# Side-chain replacements in a nanobody against D-alanyl-D-alanine carboxypeptidase

Charged and polar side chains are well satisfied by water, so a binder that covers them must offer good partners in return. The site on D-alanyl-D-alanine carboxypeptidase posed this problem: its helices carried acidic, basic and hydroxyl groups beside a strand and loops bearing isoleucine and tryptophan. All structures and binding effects here were computed and would need experimental confirmation.

Target sequence: MPRFSARSLTKLETCHPVLRRLFKSVIEETDFSVICGHRGEKEQNEAFSTGHSKLKWPRSKHNISPSMAVDVVPYPIDWDDINRFKSLAEVVKRHWSDIPKAEKLGYELQWGGDWDGFKDYPHWELRSVR

Starting nanobody: QVQLQESGGGSVQAGGSLKLSCAASGRLSSRYLMGWFRQAPGQDREFVATISWEGGTYYADSVKGRFTISRDNAKNTGYLQMNSLKPEDTAVYYCAAAYYGFISDEDNVDYWGQGTQVTVSS

This is the structural model for those sequences.
């Protein structure tokens, strides 16, 4: 059974409770690392200045406290293996569908790998259902 | 595997300049950021600057305007030009490389150098 490292757990604990619940469920089935939860102003502006993010602080879902976004990567880490990101995404989406609607607290989940144009395979975020 | 080797450290009077170099022994892909941290005695290691392959830069507030980071992608080498040095800049300077999107969180650093001492006298 995979388990979170202390580093991954620390980052996950900066995230919204719905994201924490989801990824604590996912880790029981498949291994991954949490690489980013909440991003402060310095981290976000670095990401913008170096081209990693298209957003300046505070426009990212990562900038909300608790974070409305989390970045994860399958373990062992291979940043270029897109198929492993897609396999992880299948597991995440199935665990999300298993969460009772009332416990989703009025949110829906989006994966950066499903975006048109610029894809962000590590990225998952919550969006309010109107 | 990638090894990072710093050079160019030394002693200088306040107001002076130094240029640090960081040579990577393996090829870093274009996805790696290069950057610098520093650690004064008894202090936590602190972020100094980062540069992307494309030349995008980010600096800590304490060094902005005085330090310039650059890289030569063909030589797989990063540089830190340090001008208007102050005694507060005295530290061991560490080169760093990181694959994921920002280096200012040292938990994201994939490769560290061994460090080079910079000493700034009053």
């Amino acid at each position: 059974m995979p388990r979170f490292s202390a580093r991954s757990l620390t980052k996950l604990e900066t995230c919204h409770p719905v994201l924490r619940r989801l990824f604590k469920s996912v880790i029981e089935e498949t291994d991954f690392s949490v690489i980013c939860g909440h991003r402060g102003e310095k981290e976000q502006n670095e990401a913008f200045s170096t081209g990693h993010s298209k957003l300046k602080w505070p426009r990212s879902k990562h900038n909300i406290s608790p974070s409305m976004a989390v970045d994860v990567v399958p373990y062992p880490i291979d940043w270029d293996d897109i198929n492993r990101f897609k396999s992880l995404a299948e597991v995440v989406k199935r665990h999300w569908s298993d969460i009772p609607k009332a416990e989703k607290l009025g949110y829906e989940l989006q994966w950066g790998g499903d975006w048109d144009g610029f894809k962000d395979y590590p990225h998952w975020e919550l969006r309010s259902v109107r | 595997q990638v090894q990072l080797q710093e050079s160019g450290g030394g002693s200088v009077q306040a107001g002076g300049s130094l240029k640090l170099s960081c040579a990577a022994s393996g090829r870093l892909s274009s996805r790696y950021l290069m950057g610098w941290f520093r650690q004064a005695p008894g202090q936590d290691r602190e972020f100094v600057a980062t540069i992307s392959w494309e030349g995008g830069t980010y600096y800590a507030d304490s060094v902005k305007g005085r330090f310039t980071i650059s890289r030569d992608n063909a030589k797989n080498t990063g540089y830190l030009q340090m001008n208007s040095l102050k005694p507060e800049d005295t530290a061991v300077y560490y080169c760093a490389a990181a694959y994921y999107g920002f280096i200012s969180d040292e938990d994201n650093v994939d490769y560290w150098g061994q460090g080079t001492q910079v000493t700034v006298s009053s």

Numbering runs sequentially along each chain, without an antibody scheme. Residues belong to the nanobody unless labelled as the target's, and CDR1 to CDR3 are its binding loops. Each trial was compared with the parent, the best design up to that point.

## 1. L33D/F102S

In CDR1, L33 lay against target T50, while F102 in CDR3 touched target C36, R39, E43 and E46. Predicted affinity increased greatly, and this variant became the parent.

D33 hydrogen-bonded to target H52, and S102 rested on target E43. Elsewhere, S30 gained a hydrogen bond to the backbone of target W79, Y99 exchanged packing on that tryptophan for a backbone hydrogen bond, and the N108 backbone bonded to target R7. Polar side chains probably suited these surroundings better than hydrophobic ones, although their separate contributions were unknown.

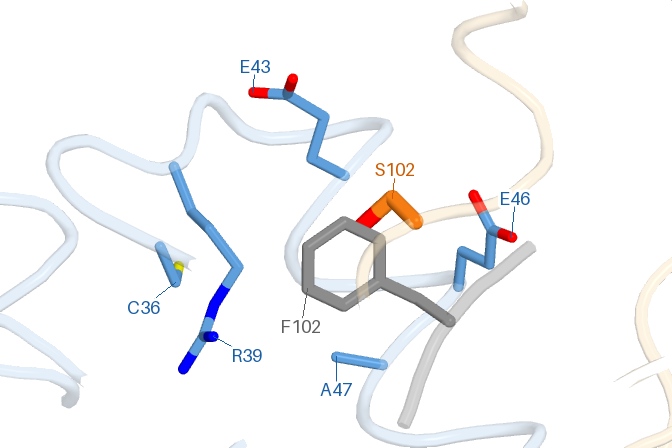
F102S is shown with the old side chain in gray, the new one in orange, and target C36, R39, E43, E46 and A47 in blue. Dashes in these pictures mark polar contacts in a single prediction; the text goes by what most predictions agree on, which may be fewer bonds.

## 2. S30Y/N108Q

S30 in CDR1 touched target I77 and bonded to the backbone of target W79. N108 in CDR3 bonded to target K11 and, through its backbone, to target R7. Computed binding went down sharply.

Y30 lay against target P76 and I77 without the serine's hydrogen bond. Q108 still reached target K11, but the backbones at 107 and 108 both released target R7. The added packing apparently could not repay these polar losses.

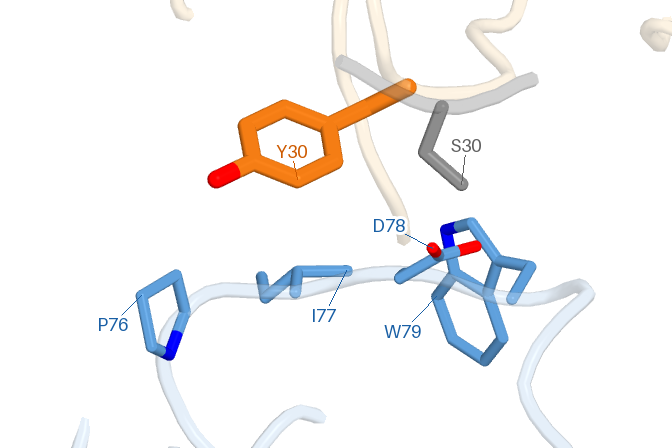
S30Y is shown beside target P76, I77, D78 and W79.

## 3. Y99D/E106K

Within CDR3, Y99 touched target I77 and bonded through its backbone to target W79, whereas E106 had no stable partner. The pair was predicted to be tolerated, with no clear gain, so the parent stayed.

D99 preserved the tyrosine's contacts, K106 remained unengaged, and S102 gained a hydrogen bond to target E43. An aromatic ring seemed dispensable at 99, perhaps because the hydrogen bond came from the main chain.

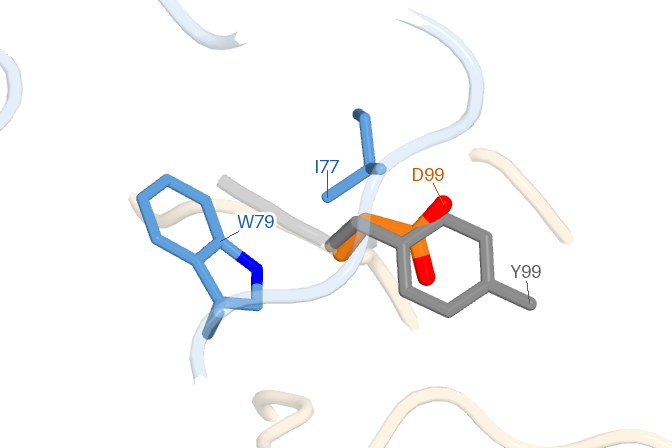
Y99D is shown with target I77 and W79.

## 4. Y58K/Y100I

Y58 in CDR2 lay along target N45, E46 and S49 on a helix, and Y100 in CDR3 contacted target I35 on a strand. Predicted binding was much weaker.

No reliable bound arrangement emerged, so new contacts could not be assigned. Neither flexible lysine nor branched isoleucine offers a ring's flat face, which may have mattered at either position.

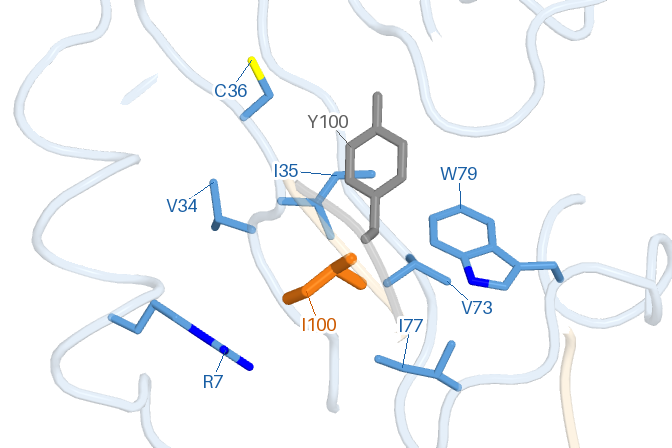
Y100I is shown among target residues including I35, C36, I77 and W79.

## 5. E54K/A98V

Neither E54 in CDR2 nor A98 in CDR3 touched the target consistently. Replacing them was predicted to be damaging.

K54 touched target G51 and bonded to its backbone, while V98 found no partner. S52 gained contact with target H52, and S102 bonded to target E46. However, S30 and Y99 lost their bonds to target W79, and D107 lost its bond to target R7. The loops may have shifted, trading established interactions for less useful ones.

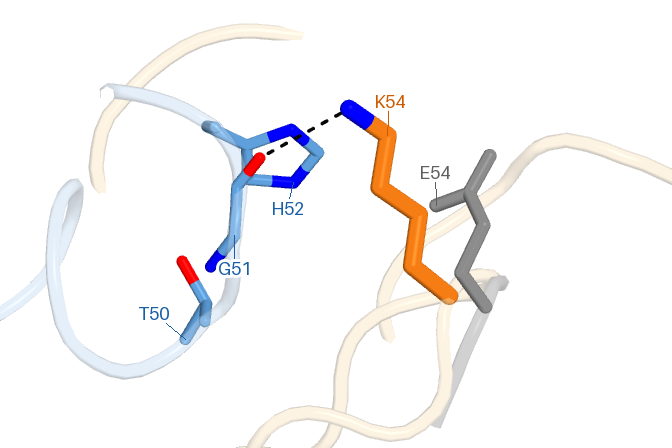
E54K is shown near target T50, G51 and H52.

## 6. S30A/Y99R

S30 and Y99 each touched target I77 and hydrogen-bonded with target W79. With both replaced, predicted affinity decreased steeply.

A30 made no lasting contact, and R99 only grazed target W79. Alanine lacks serine's hydroxyl, and long, cationic arginine may have fitted poorly where aspartate had been accepted. Either could have loosened the hold on this loop.

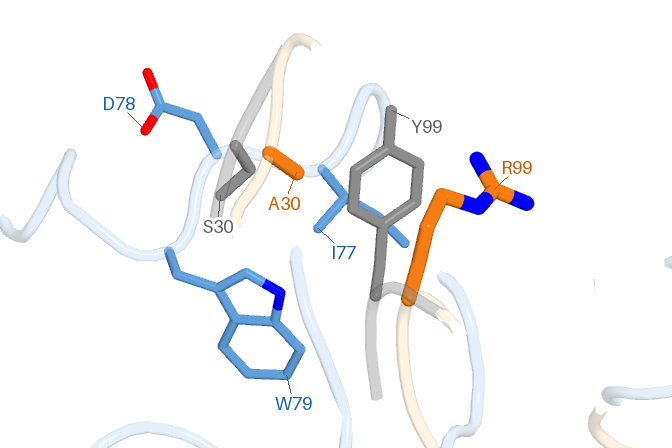
Y99R and S30A are shown with target I77, D78 and W79.

## 7. T57W/S104Y

T57 in CDR2 brushed target S49 and T50. S104 in CDR3 hydrogen-bonded to target E46 through both backbone and side chain. Computed binding fell far below the parent's.

The complex was too uncertain to interpret. Large rings in place of small hydroxyl-bearing residues could have crowded the target helix.

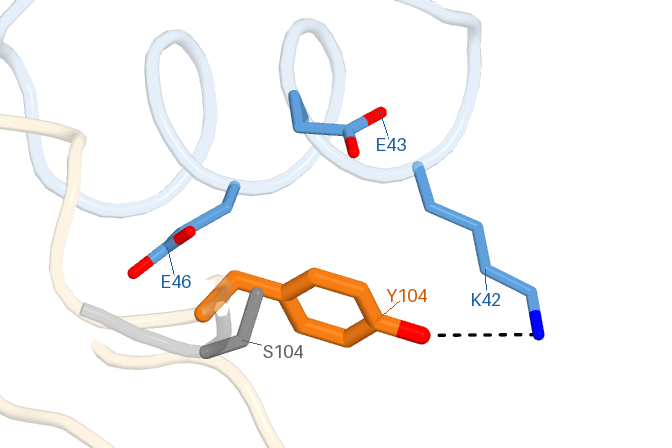
S104Y is shown beside target K42, E43 and E46.

## 8. S52Y/D105F

S52 in CDR2 nestled against target T50 and bonded to its backbone, while D105 in CDR3 sat near the similarly charged target E43. These replacements were predicted to be severely damaging.

No dependable pose was found. Any relief of charge repulsion at 105 may have been outweighed by the bulk of the new rings, as tyrosine cannot place its hydroxyl where serine does.

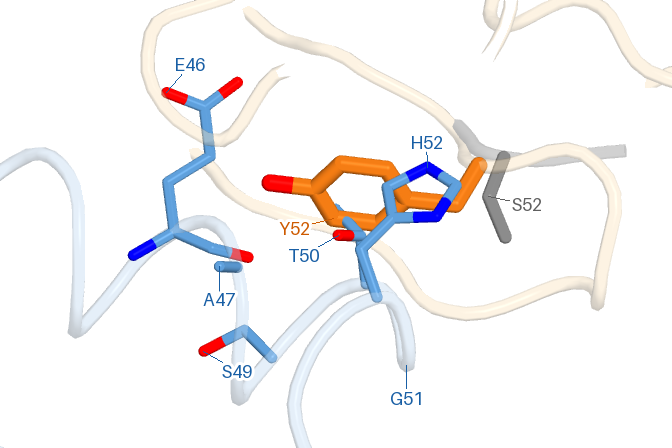
S52Y is shown near target S49, T50, G51 and H52, with the variant overlaid on the parent's pose.

## 9. Y58K/D110Y

Y58 covered target N45, E46 and S49, and D110 in CDR3 formed a salt bridge with target R7. Predicted affinity decreased markedly.

The nanobody's placement was unresolved. Lysine at 58 had now accompanied large predicted losses with different partners, casting suspicion on it, though removing the salt bridge could also have contributed.

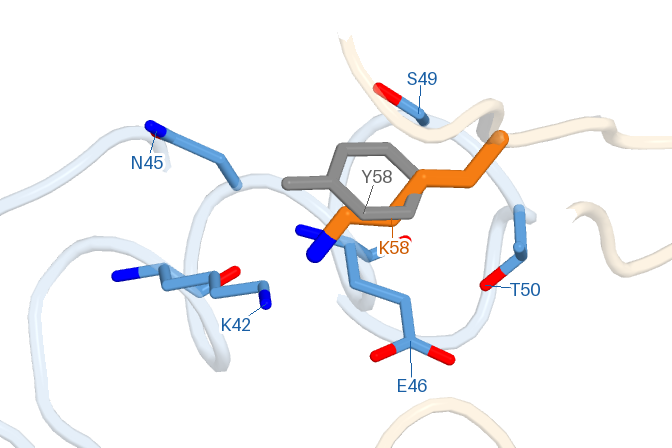
Y58K is shown near target N45, E46 and S49, with the variant overlaid on the parent's pose.

## 10. Y58T/N108G

Y58 lay on the helix around target E46, while N108 engaged target R7 and K11. The variant's predicted binding was far weaker.

Its bound geometry could not be established. Threonine probably covered too little of the helix, and glycine, besides lacking an amide side chain for target K11, may have made CDR3 more flexible.

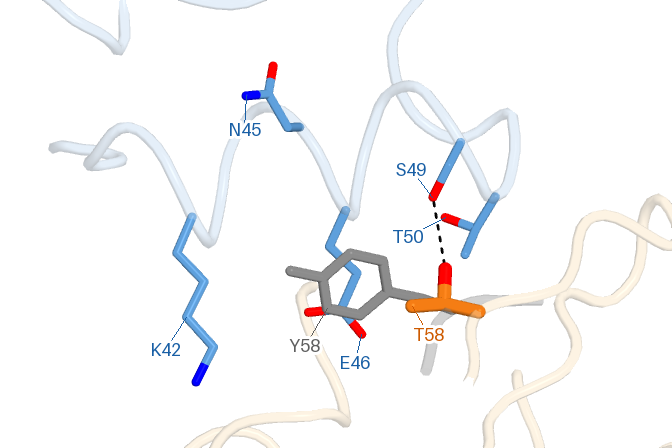
Y58T is shown with target K42, N45, E46, S49 and T50.

## 11. G56T/S104D

G56 in CDR2 skimmed target S49 and T50, and S104 bonded to target E46. Computed binding went down substantially.

No trustworthy pose was available. Aspartate at 104 would replace a hydrogen-bond donor with a negative charge facing glutamate, and threonine might have strained a loop shape that glycine allowed.

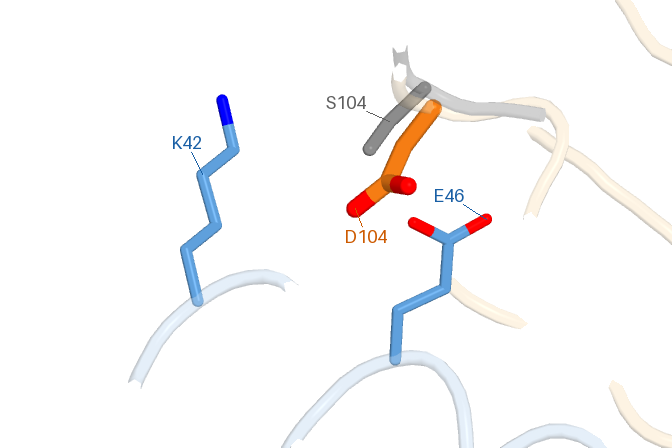
S104D is shown near target K42 and E46, with the variant overlaid on the parent's pose.

## 12. Y58H/N108Q

The parent used Y58 against target N45, E46 and S49, and N108 against target R7 and K11. Predicted affinity decreased.

H58 still touched target E46 and S49 and bonded to the latter, but no longer reached target N45. S52 also stopped packing against target T50. Because Q108 kept the asparagine's bonds here, the smaller ring was a plausible, though unproven, cause.

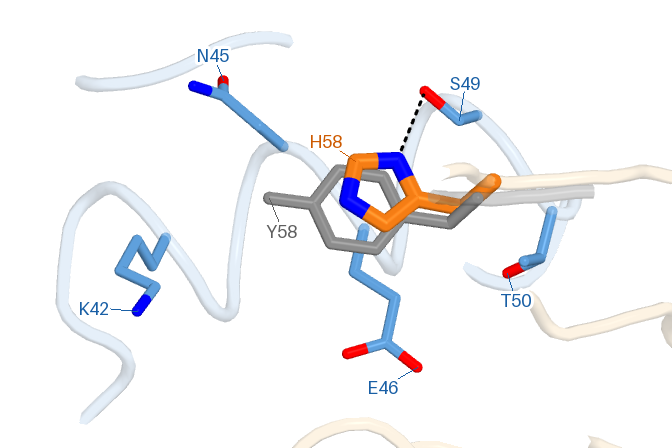
Y58H is shown alongside target N45, E46 and S49.

## 13. D33M/Y99G

D33 hydrogen-bonded to target H52, while Y99 contacted target I77 and W79. The combination was predicted to be highly damaging.

M33 lay against target T50 and H52 without the hydrogen bond, and G99 scarcely reached target W79. S30 lost its bond to that tryptophan, although S102 gained one to the backbone of target E43. Both the return to a hydrophobic residue at 33 and glycine's flexibility were possible causes.

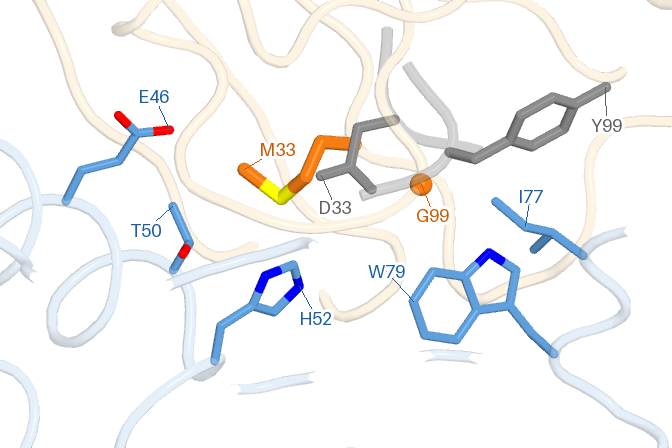
D33M and Y99G are shown with target T50, H52, I77 and W79.

## 14. S102T/D110W

S102 rested on target E43, and D110 paired with target R7. Computed binding was essentially unchanged, and the parent was retained.

T102 touched target E43, E46 and A47, and W110 lay against target R7 and I77. Y100 gained a bond to the backbone of target H52, while Y58 lost target N45 and the N108 backbone lost target R7. New packing may have offset the missing salt bridge.

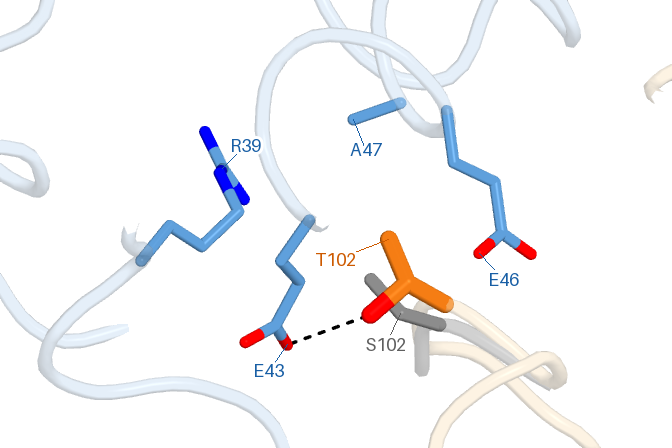
S102T is shown among target R39, E43, E46 and A47.

## 15. Y100R/S104Q

Y100 contacted target I35, and S104 bonded to target E46. Predicted binding became weaker.

R100 left target I35 for target H52 and W79. Q104 kept the bonds to target E46 and added one to the backbone of target K42, while D105 formed a salt bridge with target K11. Lost hydrophobic contact at 100, or the cost of ordering longer side chains, may have outweighed these gains.

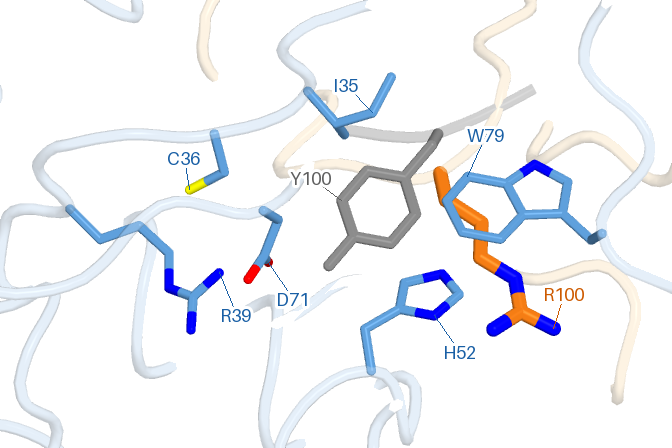
Y100R is shown with target residues including I35, H52, D71 and W79.

## 16. I103L/E106K

In CDR3, the I103 backbone bonded to target E46, and E106 had no regular partner. The pair was predicted to be advantageous and became the new parent.

L103 kept the backbone bond, and K106 still made no stable contact, so the contacts did not explain the gain. Loop shape or overall charge might have been involved, but neither replacement was tested alone.

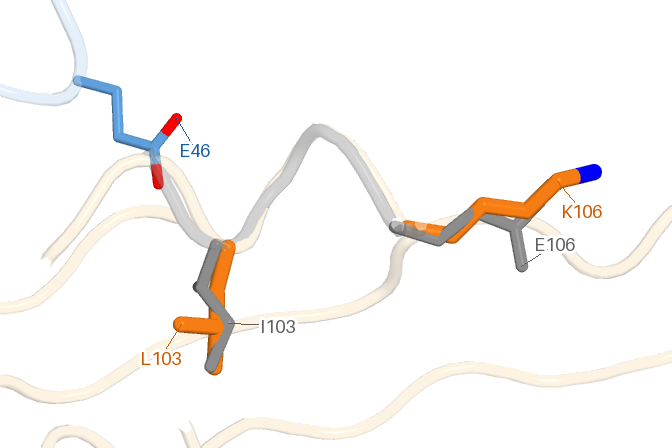
I103L and E106K are shown with target E46.

## 17. R31G/D107E

R31 in CDR1 formed a salt bridge with target D80, and the D107 backbone in CDR3 bonded to target R7. Computed binding went down relative to the new parent.

G31 and E107 only brushed target W79 and R7, respectively. S30 switched to bonding with target D80, abandoning target I77 and W79, and Y99 lost its backbone bond. The salt bridge may have helped align these neighboring contacts.

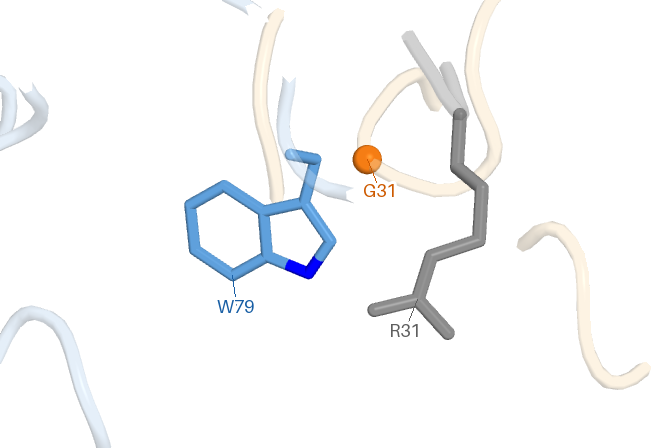
R31G is shown near target W79, with the parent overlaid on the variant's pose.

## The resulting design

The best design carried L33D/F102S/I103L/E106K. Its predicted binding was far stronger than the starting nanobody's, and its interface was modelled with moderate confidence.

Final nanobody: QVQLQESGGGSVQAGGSLKLSCAASGRLSSRYDMGWFRQAPGQDREFVATISWEGGTYYADSVKGRFTISRDNAKNTGYLQMNSLKPEDTAVYYCAAAYYGSLSDKDNVDYWGQGTQVTVSS

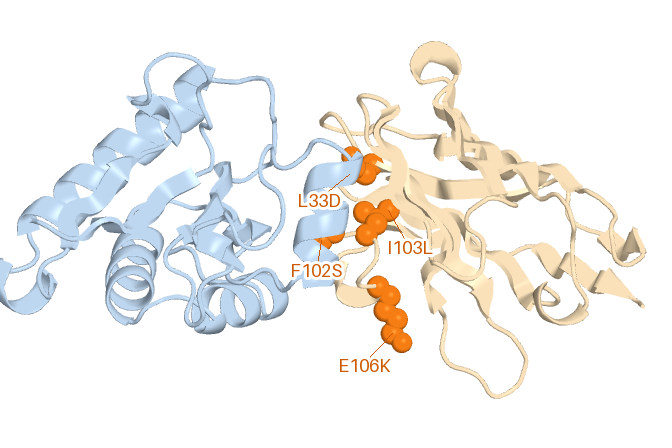
The whole complex is shown with the target in pale blue, the nanobody in pale orange, and side chains differing from the start as orange spheres.

## What the target wanted

Because replacements came in pairs, these preferences were inferences. Along the helix around target E46, the predictions favored tyrosine at 58, small hydroxyl-bearing residues at 52, 102 and 104, and leucine at 103, whose backbone joined S104 in bonding to that glutamate.

At the target's loops, they favored aspartate at 33 for target H52, serine at 30 for the target W79 backbone, and arginine at 31 for target D80. Position 99 accepted tyrosine or aspartate with its backbone bond intact, while tyrosine at 100 covered target I35 and W79. Target R7 and K11 were served by D107, N108 and D110, although tryptophan was accepted at 110. Lysine at 106 was carried along without a stable contact.

The predictions argued against large rings at 30, 52 and 104, an acid at 104, losing tyrosine at 58 or 100, and glycine at 31, 99 or 108. Above all, they disfavored new contacts bought at the cost of the hydrogen bonds to target W79 and R7.